# Substitutions in a minibinder against an SRPBCC family protein

The target is a bacterial SRPBCC family protein, or possibly one domain of it.

Target sequence: MEKIKIEAHINVRVESIWNAYNSAEDIMQWNHASDNWHCTSSINDLRIGGKFKNRMEAKDGSMGFDFEGTYTNLEPFKKIAYVMPDGRHVSINFESKKSATDIIVIFDAESENPIGMQRDGWQAILNNFKSYVEKTYANTQTGQSL

Its site combines a helix bearing M117, D120 and G121, the aromatic strand residues W37 and F65, and loops that include A33 to N36, D60, M63 and E112 to P114. The binder, an 86-residue miniprotein, meets this surface with helices 1 and 4.

Starting binder: MPLTPRERQADNFRNMMLYRYYKRARRRAKSPEDKEALDRAYEDLSRRELEDFDAFLALFKKYLDEDDYRLFRELLEAMLRAARRR

Folding the sequences together gives this model.
């Protein structure tokens, strides 16, 4: 099965990245590829065998769908892996670079859409995550506990 | 025939990407006439009314850069393949 890799360098420490990536309140803010879509609900049972479910909706109300998966591996602040309902696997690796984090996402490609289009869409969501956390968590650069 | 869950998920992704390329083209269009043409094309493509395939390609080629246009063309080809399977 062909795999697609996307990545980002985010100028936020890994602890904040992990919290923002997994918090339902944060997920609803960043999880979209374009401004005309939003995530209207998020449920995240963050444990191996736990499930997540993010409701994605067009802002004009014309359509929506659920994005969901089941966690297969979790290493706090380092790794997330899950399987989607169609059997495709996703892995996310977080590498701490002191006050910054490198994120690498590798996922199985689906056969219905072109590889380049899949990469572009998944990268757009990751870029939106980067923009969101750099904006939202810049005020906590001191590393204070939340 | 209804779409399978896998086909539905792929179709949902295509809708999200179609909007992305449409907005990029629309932002770059200079004339009200071209913006209106893009709006109509987006509506037709969203409903999978693909009769004007070459016209859609020609219109979007004017305003998408080379990489985005290649991906847009592949998107439309994927839409056409999905329609032919039905």
């Amino acid at each position: 099965m062909e795999k697609i890799k996307i990545e980002a360098h985010i100028n936020v420490r890994v602890e904040s990245i992990w919290n923002a990536y997994n918090s339902a309140e944060d997920i609803m803010q960043w999880n979209h590829a374009s401004d005309n879509w939003h995530c209207t609900s998020s449920i995240n049972d963050l444990r191996i065998g736990g499930k997540f479910k993010n409701r994605m909706e067009a802002k004009d109300g014309s359509m929506g769908f659920d994005f969901e998966g089941t966690y297969t591996n979790l290493e706090p602040f380092k790794k997330i892996a899950y399987v989607m309902p169609d059997g495709r696997h996703v892995s996310i690796n977080f590498e701490s670079k002191k006050s910054a984090t490198d994120i690498i996402v590798i996922f199985d490609a689906e056969s219905e859409n072109p590889i380049g289009m899949q990469r572009d869409g998944w990268q757009a969501i990751l870029n939106n995550f980067k923009s969101y956390v750099e904006k939202t968590y810049a005020n906590t650069q001191t590393g204070q506990s939340l | 025939m209804p779409l399978t869950p896998r086909e539905r998920q792929a179709d949902n992704f295509r809708n999200m990407m179609l909007y992305r390329y449409y907005k990029r083209a629309r932002r770059r269009a200079k004339s009200p006439e071209d913006k209106e043409a893009l709006d109509r094309a987006y509506e037709d493509l969203s409903r999978r009314e693909l009769e004007d395939f070459d016209a859609f390609l020609a219109l979007f080629k004017k305003y998408l850069d080379e990489d985005d246009y290649r991906l847009f063309r592949e998107l439309l080809e994927a839409m056409l393949r999905a329609a032919r399977r039905r």

All structures and binding outcomes here are computer predictions, not measurements.

## E74Y

Is E74Y a stronger or weaker binder than the starting design?

Prediction: Much weaker. Binder E74, in helix 4, rests against target P114, and with tyrosine there the binder cannot be placed reliably. The ring may be too bulky beside this loop.

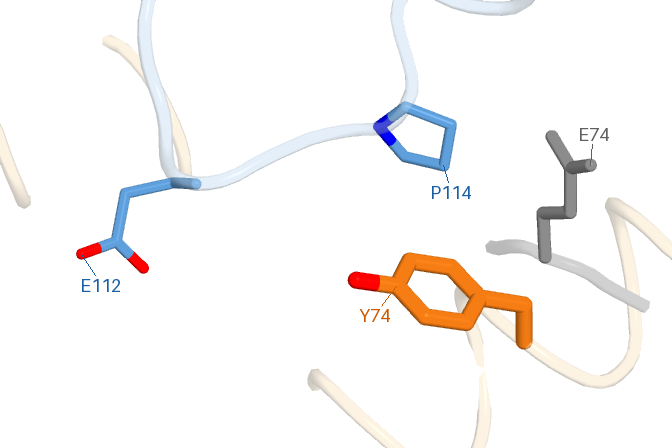
E74Y near target E112 and P114, with the old side chain gray, the new one orange and target residues blue. In every panel, a dashed line is a polar contact in that particular model; the discussion ignores those that don't recur across predictions.

## F13M+E74I+L75I

Would F13M+E74I+L75I disrupt binding?

Prediction: Yes, severely. Binder F13, in helix 1, sits against target M117, Q118, G121 and W122, while helix 4's E74 and L75 touch target P114 and M117 respectively. The candidate has no dependable binding mode. Losing the aromatic ring is a plausible cause, though either isoleucine could contribute.

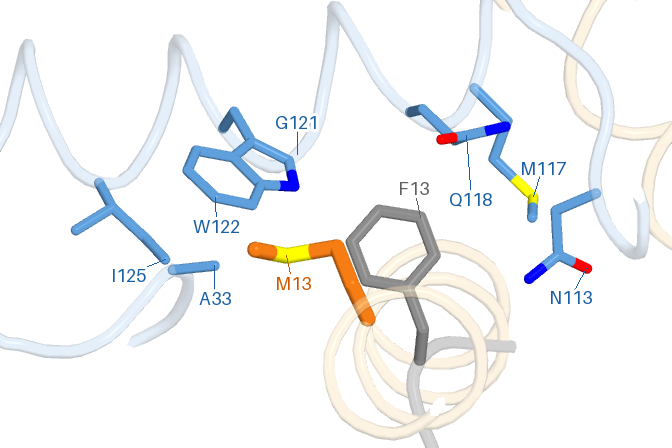
F13M laid onto the earlier design's pose, among target M117, Q118, G121 and W122.

## R6Y

How does binding shift, if at all, with R6Y?

Prediction: It shifts downward. Binder R6, in helix 1, forms a salt bridge with target E112. Tyrosine instead lies against target D86 and E112 and hydrogen-bonds to S111. These new contacts apparently do not repay the lost charge pairing beside an acidic loop.

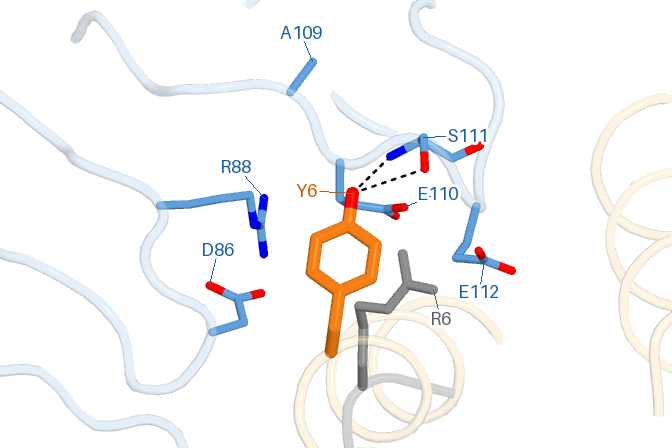
R6Y beside target D86, S111 and E112.

## R14K+L75W

Does R14K+L75W bind more strongly or more weakly than the starting design?

Prediction: More weakly. In helix 1, lysine keeps arginine's hydrogen bond to target N113 and adds one to the E112 backbone. Tryptophan, like leucine, touches target M117. Elsewhere, binder R6 loses its salt bridge and Y21 its hydrogen bond to target D120, so the cost may be indirect.

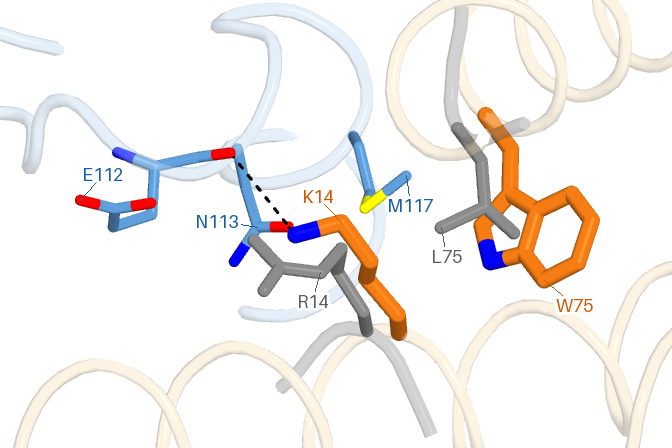
R14K+L75W with target E112, N113 and M117.

## Y21F

Would Y21F disrupt binding to the target?

Prediction: Yes, binding suffers. Binder Y21, in helix 1, hydrogen-bonds to target D120. Phenylalanine lacks the hydroxyl and finds no lasting contact, and binder R6 again loses its salt bridge. The hydroxyl may help seat this version of the helix.

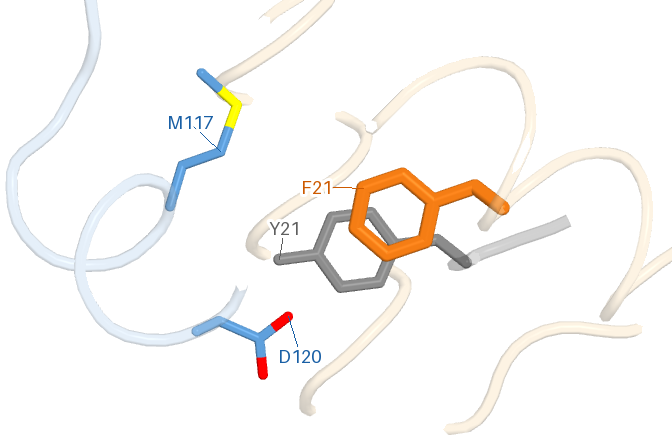
Y21F near target M117 and D120.

## Y19H

Which way, if either, does Y19H move binding?

Prediction: Upward. Binder Y19, in helix 1, leans on target S34 and N36. Histidine instead hydrogen-bonds to target W37 and D60 and fits against W37 and A58, suggesting that a smaller polar ring suits this spot. Binder P5 and Q9 gain contact with target P85, although Y21 loses its bond to target D120. Y19H is carried forward.

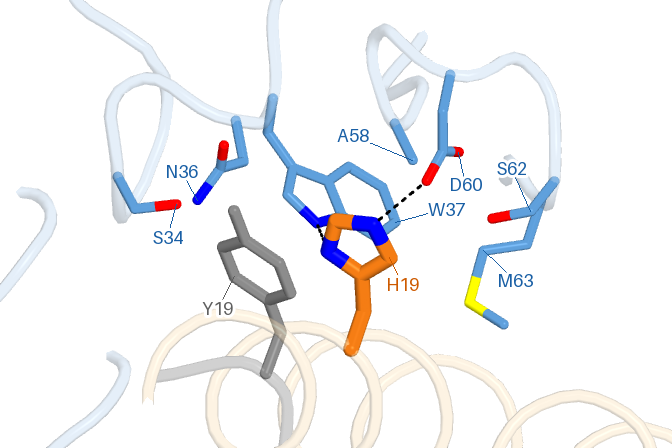
Y19H among target S34, N36, W37, A58 and D60.

## Q9P+M16Q

Is Q9P+M16Q stronger or weaker than the best design so far?

Prediction: Weaker. Binder Q9 hydrogen-bonds to target D86, whereas proline touches F65. At binder position 16, glutamine keeps methionine's contact with target W37 but trades F65 for a hydrogen bond to the A33 backbone. The binder also shifts position. Proline may distort helix 1, which holds both substitutions, but its effect is not isolated.

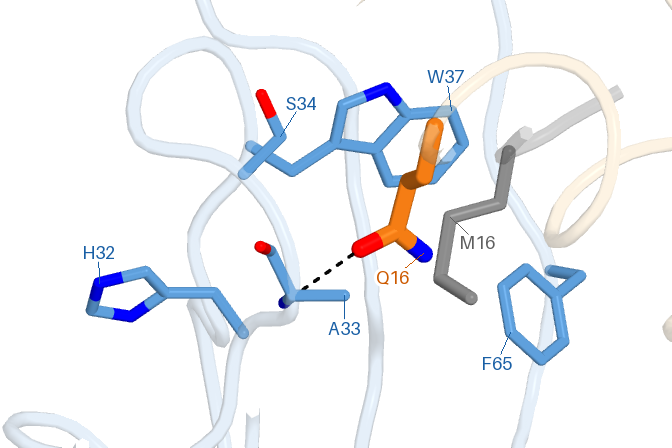
M16Q beside target A33, W37 and F65.

## A10G+R81E

Would A10G+R81E disturb binding?

Prediction: Yes, greatly. Binder A10 nestles against target E112 and hydrogen-bonds through its backbone to N113, while R81, in helix 4, only grazes target E112. No convincing complex emerges. Glycine could loosen helix 1, and glutamate could repel the acidic loop.

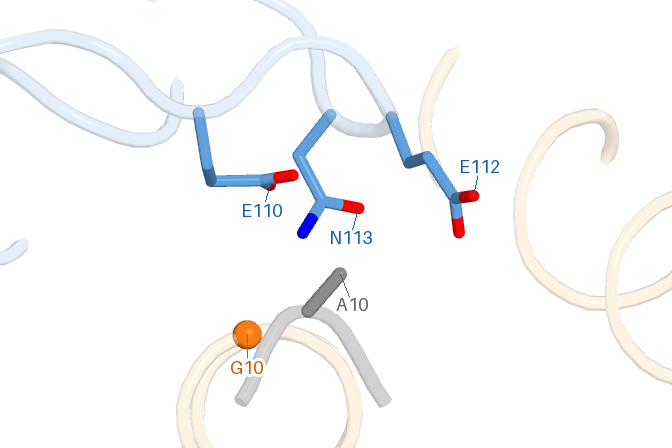
A10G near target E110, E112 and N113.

## R14I

How does binding respond, if at all, to R14I?

Prediction: It falls sharply. Binder R14 lies along target N113 and hydrogen-bonds to it. Isoleucine's side chain cannot make that bond, and the binder's placement becomes uncertain. Since lysine retains the bond, the position seems to prefer a long hydrogen-bond donor.

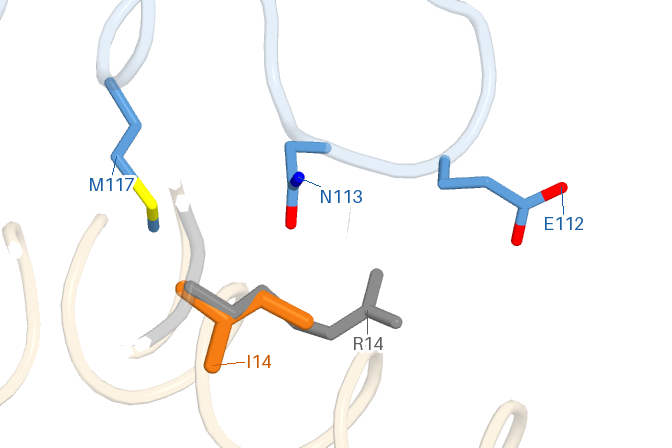
R14I with target E112, N113 and M117.

## A10F+H19K+E74S

Does A10F+H19K+E74S strengthen or weaken binding?

Prediction: It weakens binding greatly. The substitutions replace the alanine against target E112, the histidine bonded to W37 and D60, and the glutamate on P114. Phenylalanine may crowd the space alanine fills, but without a trustworthy structure the cause stays open.

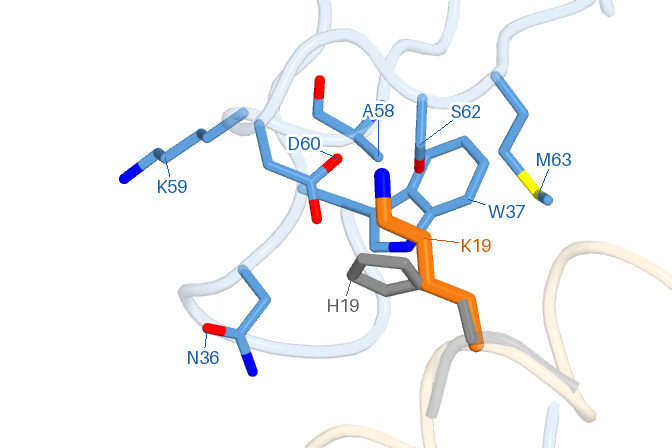
H19K laid onto the earlier design's pose, near target W37, A58 and D60.

## F13H+L75F

Would F13H+L75F disrupt binding?

Prediction: Yes, badly. Binder F13 and L75 both touch target M117, with F13 also reaching target N113, Q118 and G121. The candidate settles into no clear arrangement. Histidine may be too polar for this patch, or phenylalanine too large at position 75.

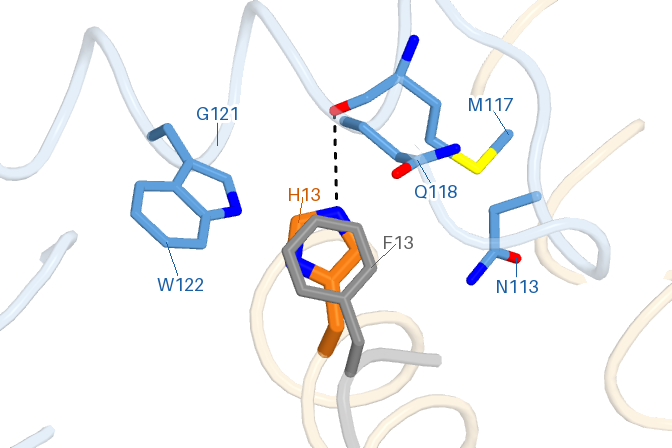
F13H among target N113, M117, Q118 and G121.

## N12A+S46R

How does binding shift, if at all, with N12A+S46R?

Prediction: It shifts upward. In helix 1, binder N12 touches target F65, while alanine meets both W37 and F65. In helix 2, S46 merely brushes target M63, while arginine forms a salt bridge with D60. Binder N15 gains hydrogen bonds to target N36 and W37, and contacts with P85 are lost. A closer fit, the new charge pair or both may be responsible. Both substitutions are kept.

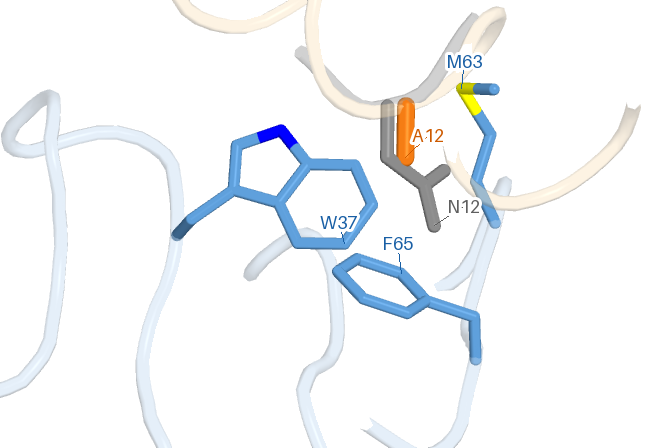
N12A, with the old binder laid onto the new pose, beside target W37, M63 and F65.

## D11E+M16Q+R20L

Is D11E+M16Q+R20L stronger or weaker than the best design so far?

Prediction: Stronger. All three lie in helix 1. The longer E11 rests on target M63, which aspartate hardly reaches. Q16 gives up target F65 and hydrogen-bonds to the A33 backbone, while L20 drops arginine's bond to that backbone and only skims the target.

M16Q also appears in a losing candidate, so its value may depend on its neighbors: here it could be taking over from R20. All three substitutions are carried forward.

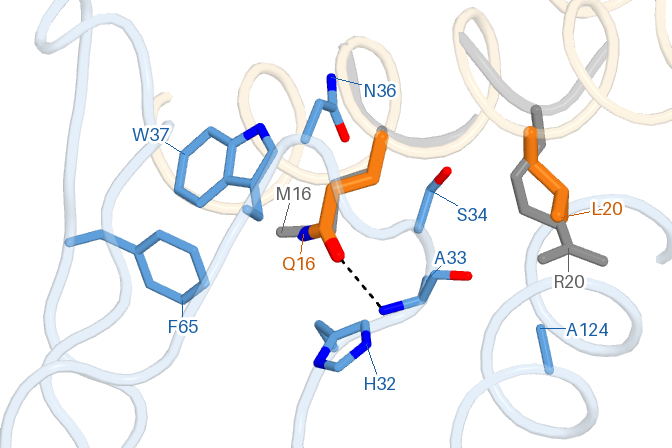
M16Q+R20L near target A33, S34, W37, F65 and A124.

## R8V+F13Q+R85M

Would R8V+F13Q+R85M impair binding?

Prediction: Yes. In helix 1, valine retains little of R8's contact with target F65. Q13 hydrogen-bonds to target N113 and touches Q118, but loses the ring's contacts with M117, G121 and W122. In helix 4, methionine removes R85's salt bridge to target E112. Any of these losses could matter.

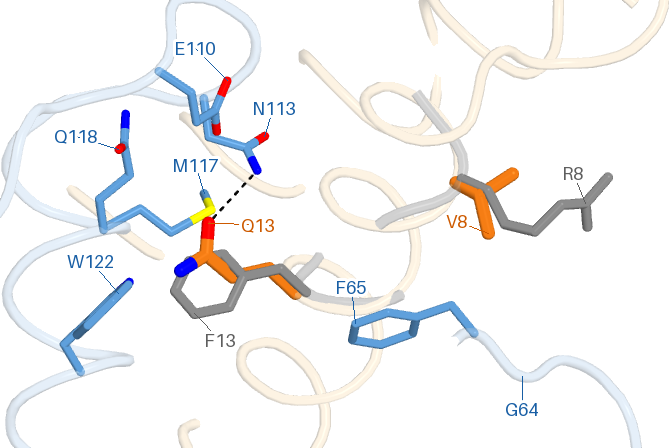
F13Q+R8V with target F65, N113, M117, Q118 and W122.

## F13L+Y42Q+L71Y

Which way, if either, does F13L+Y42Q+L71Y move binding?

Prediction: Downward. L13 keeps target M117, Q118 and G121 but misses W122. In helix 2, Q42 loses tyrosine's faint contact with target N36. In helix 4, Y71 stays on target G116 and exchanges D120 for M117. Binder H19 also loses its hydrogen bond to target S34, and R85 its salt bridge. New hydrogen bonds from binder Q9 and Q16 apparently fail to compensate.

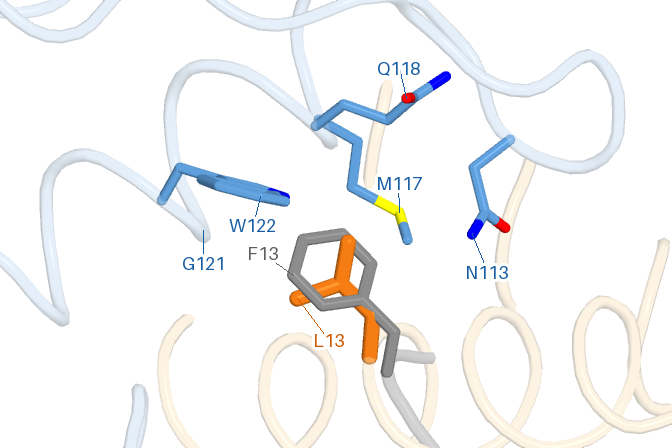
F13L among target M117, Q118, G121 and W122.

## L71Q+E74S

Is L71Q+E74S stronger or weaker than the best design so far?

Prediction: Neither, it is about on par. Q71 keeps leucine's contact with target G116 and swaps D120 for a hydrogen bond to the M117 backbone. S74 still touches target P114, while binder R24 loses a salt bridge to target D120. These helix 4 positions seem to tolerate modest polar residues, but the pair is not kept.

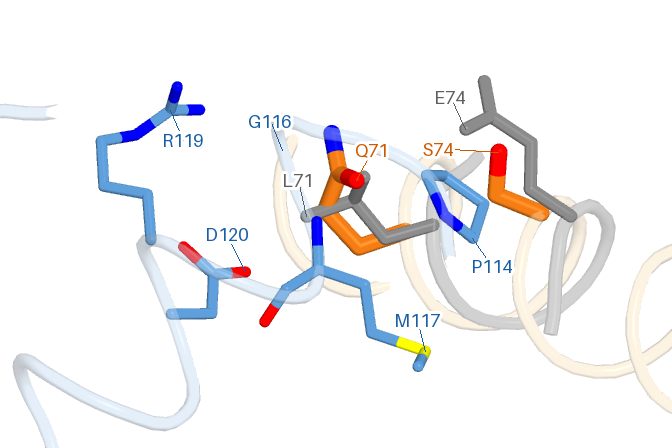
L71Q+E74S beside target P114, G116, M117 and D120.

## The final design

The best design overall is D11E+N12A+M16Q+Y19H+R20L+S46R. It is predicted to bind far better than the start, with a confidently modelled interface.

Final sequence: MPLTPRERQAEAFRNQMLHLYYKRARRRAKSPEDKEALDRAYEDLRRRELEDFDAFLALFKKYLDEDDYRLFRELLEAMLRAARRR

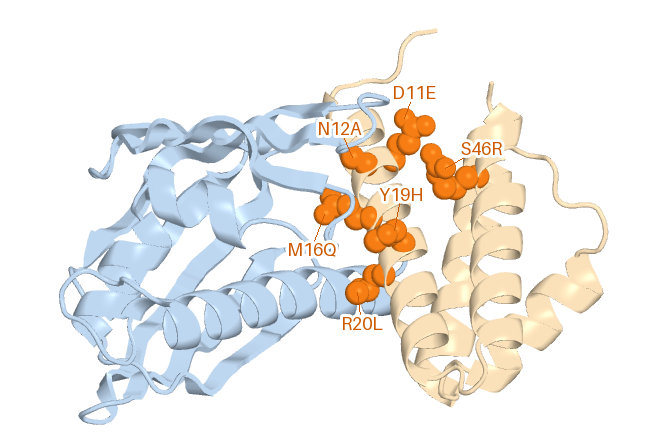
The final complex, with the target pale blue, the binder pale orange and side chains that differ from the start as orange spheres.

## What this target wants from a binder

The predictions favor an interface carried by helix 1. Binder F13 and M17 supply hydrophobic cover for the target helix around M117 and G121, while a small A10 and a long, hydrogen-bonding R14 meet target N113. Every candidate replacing F13 or A10 fares worse, though always alongside other substitutions.

Around target A33, W37 and F65, they favor histidine at binder position 19 and, on evidence from combined substitutions, alanine at 12 and glutamine at 16, with binder N15 adding hydrogen bonds. Target D120, D60 and E112 pair with binder arginines at 24, 46 and 85 respectively. On helix 4, leucine at 75 suits target M117, and positions 71 and 74 allow some variation.

The predictions argue against tyrosine at binder positions 6 or 74, isoleucine at 14, removing the Y21 hydroxyl and, more tentatively, proline or glycine within helix 1.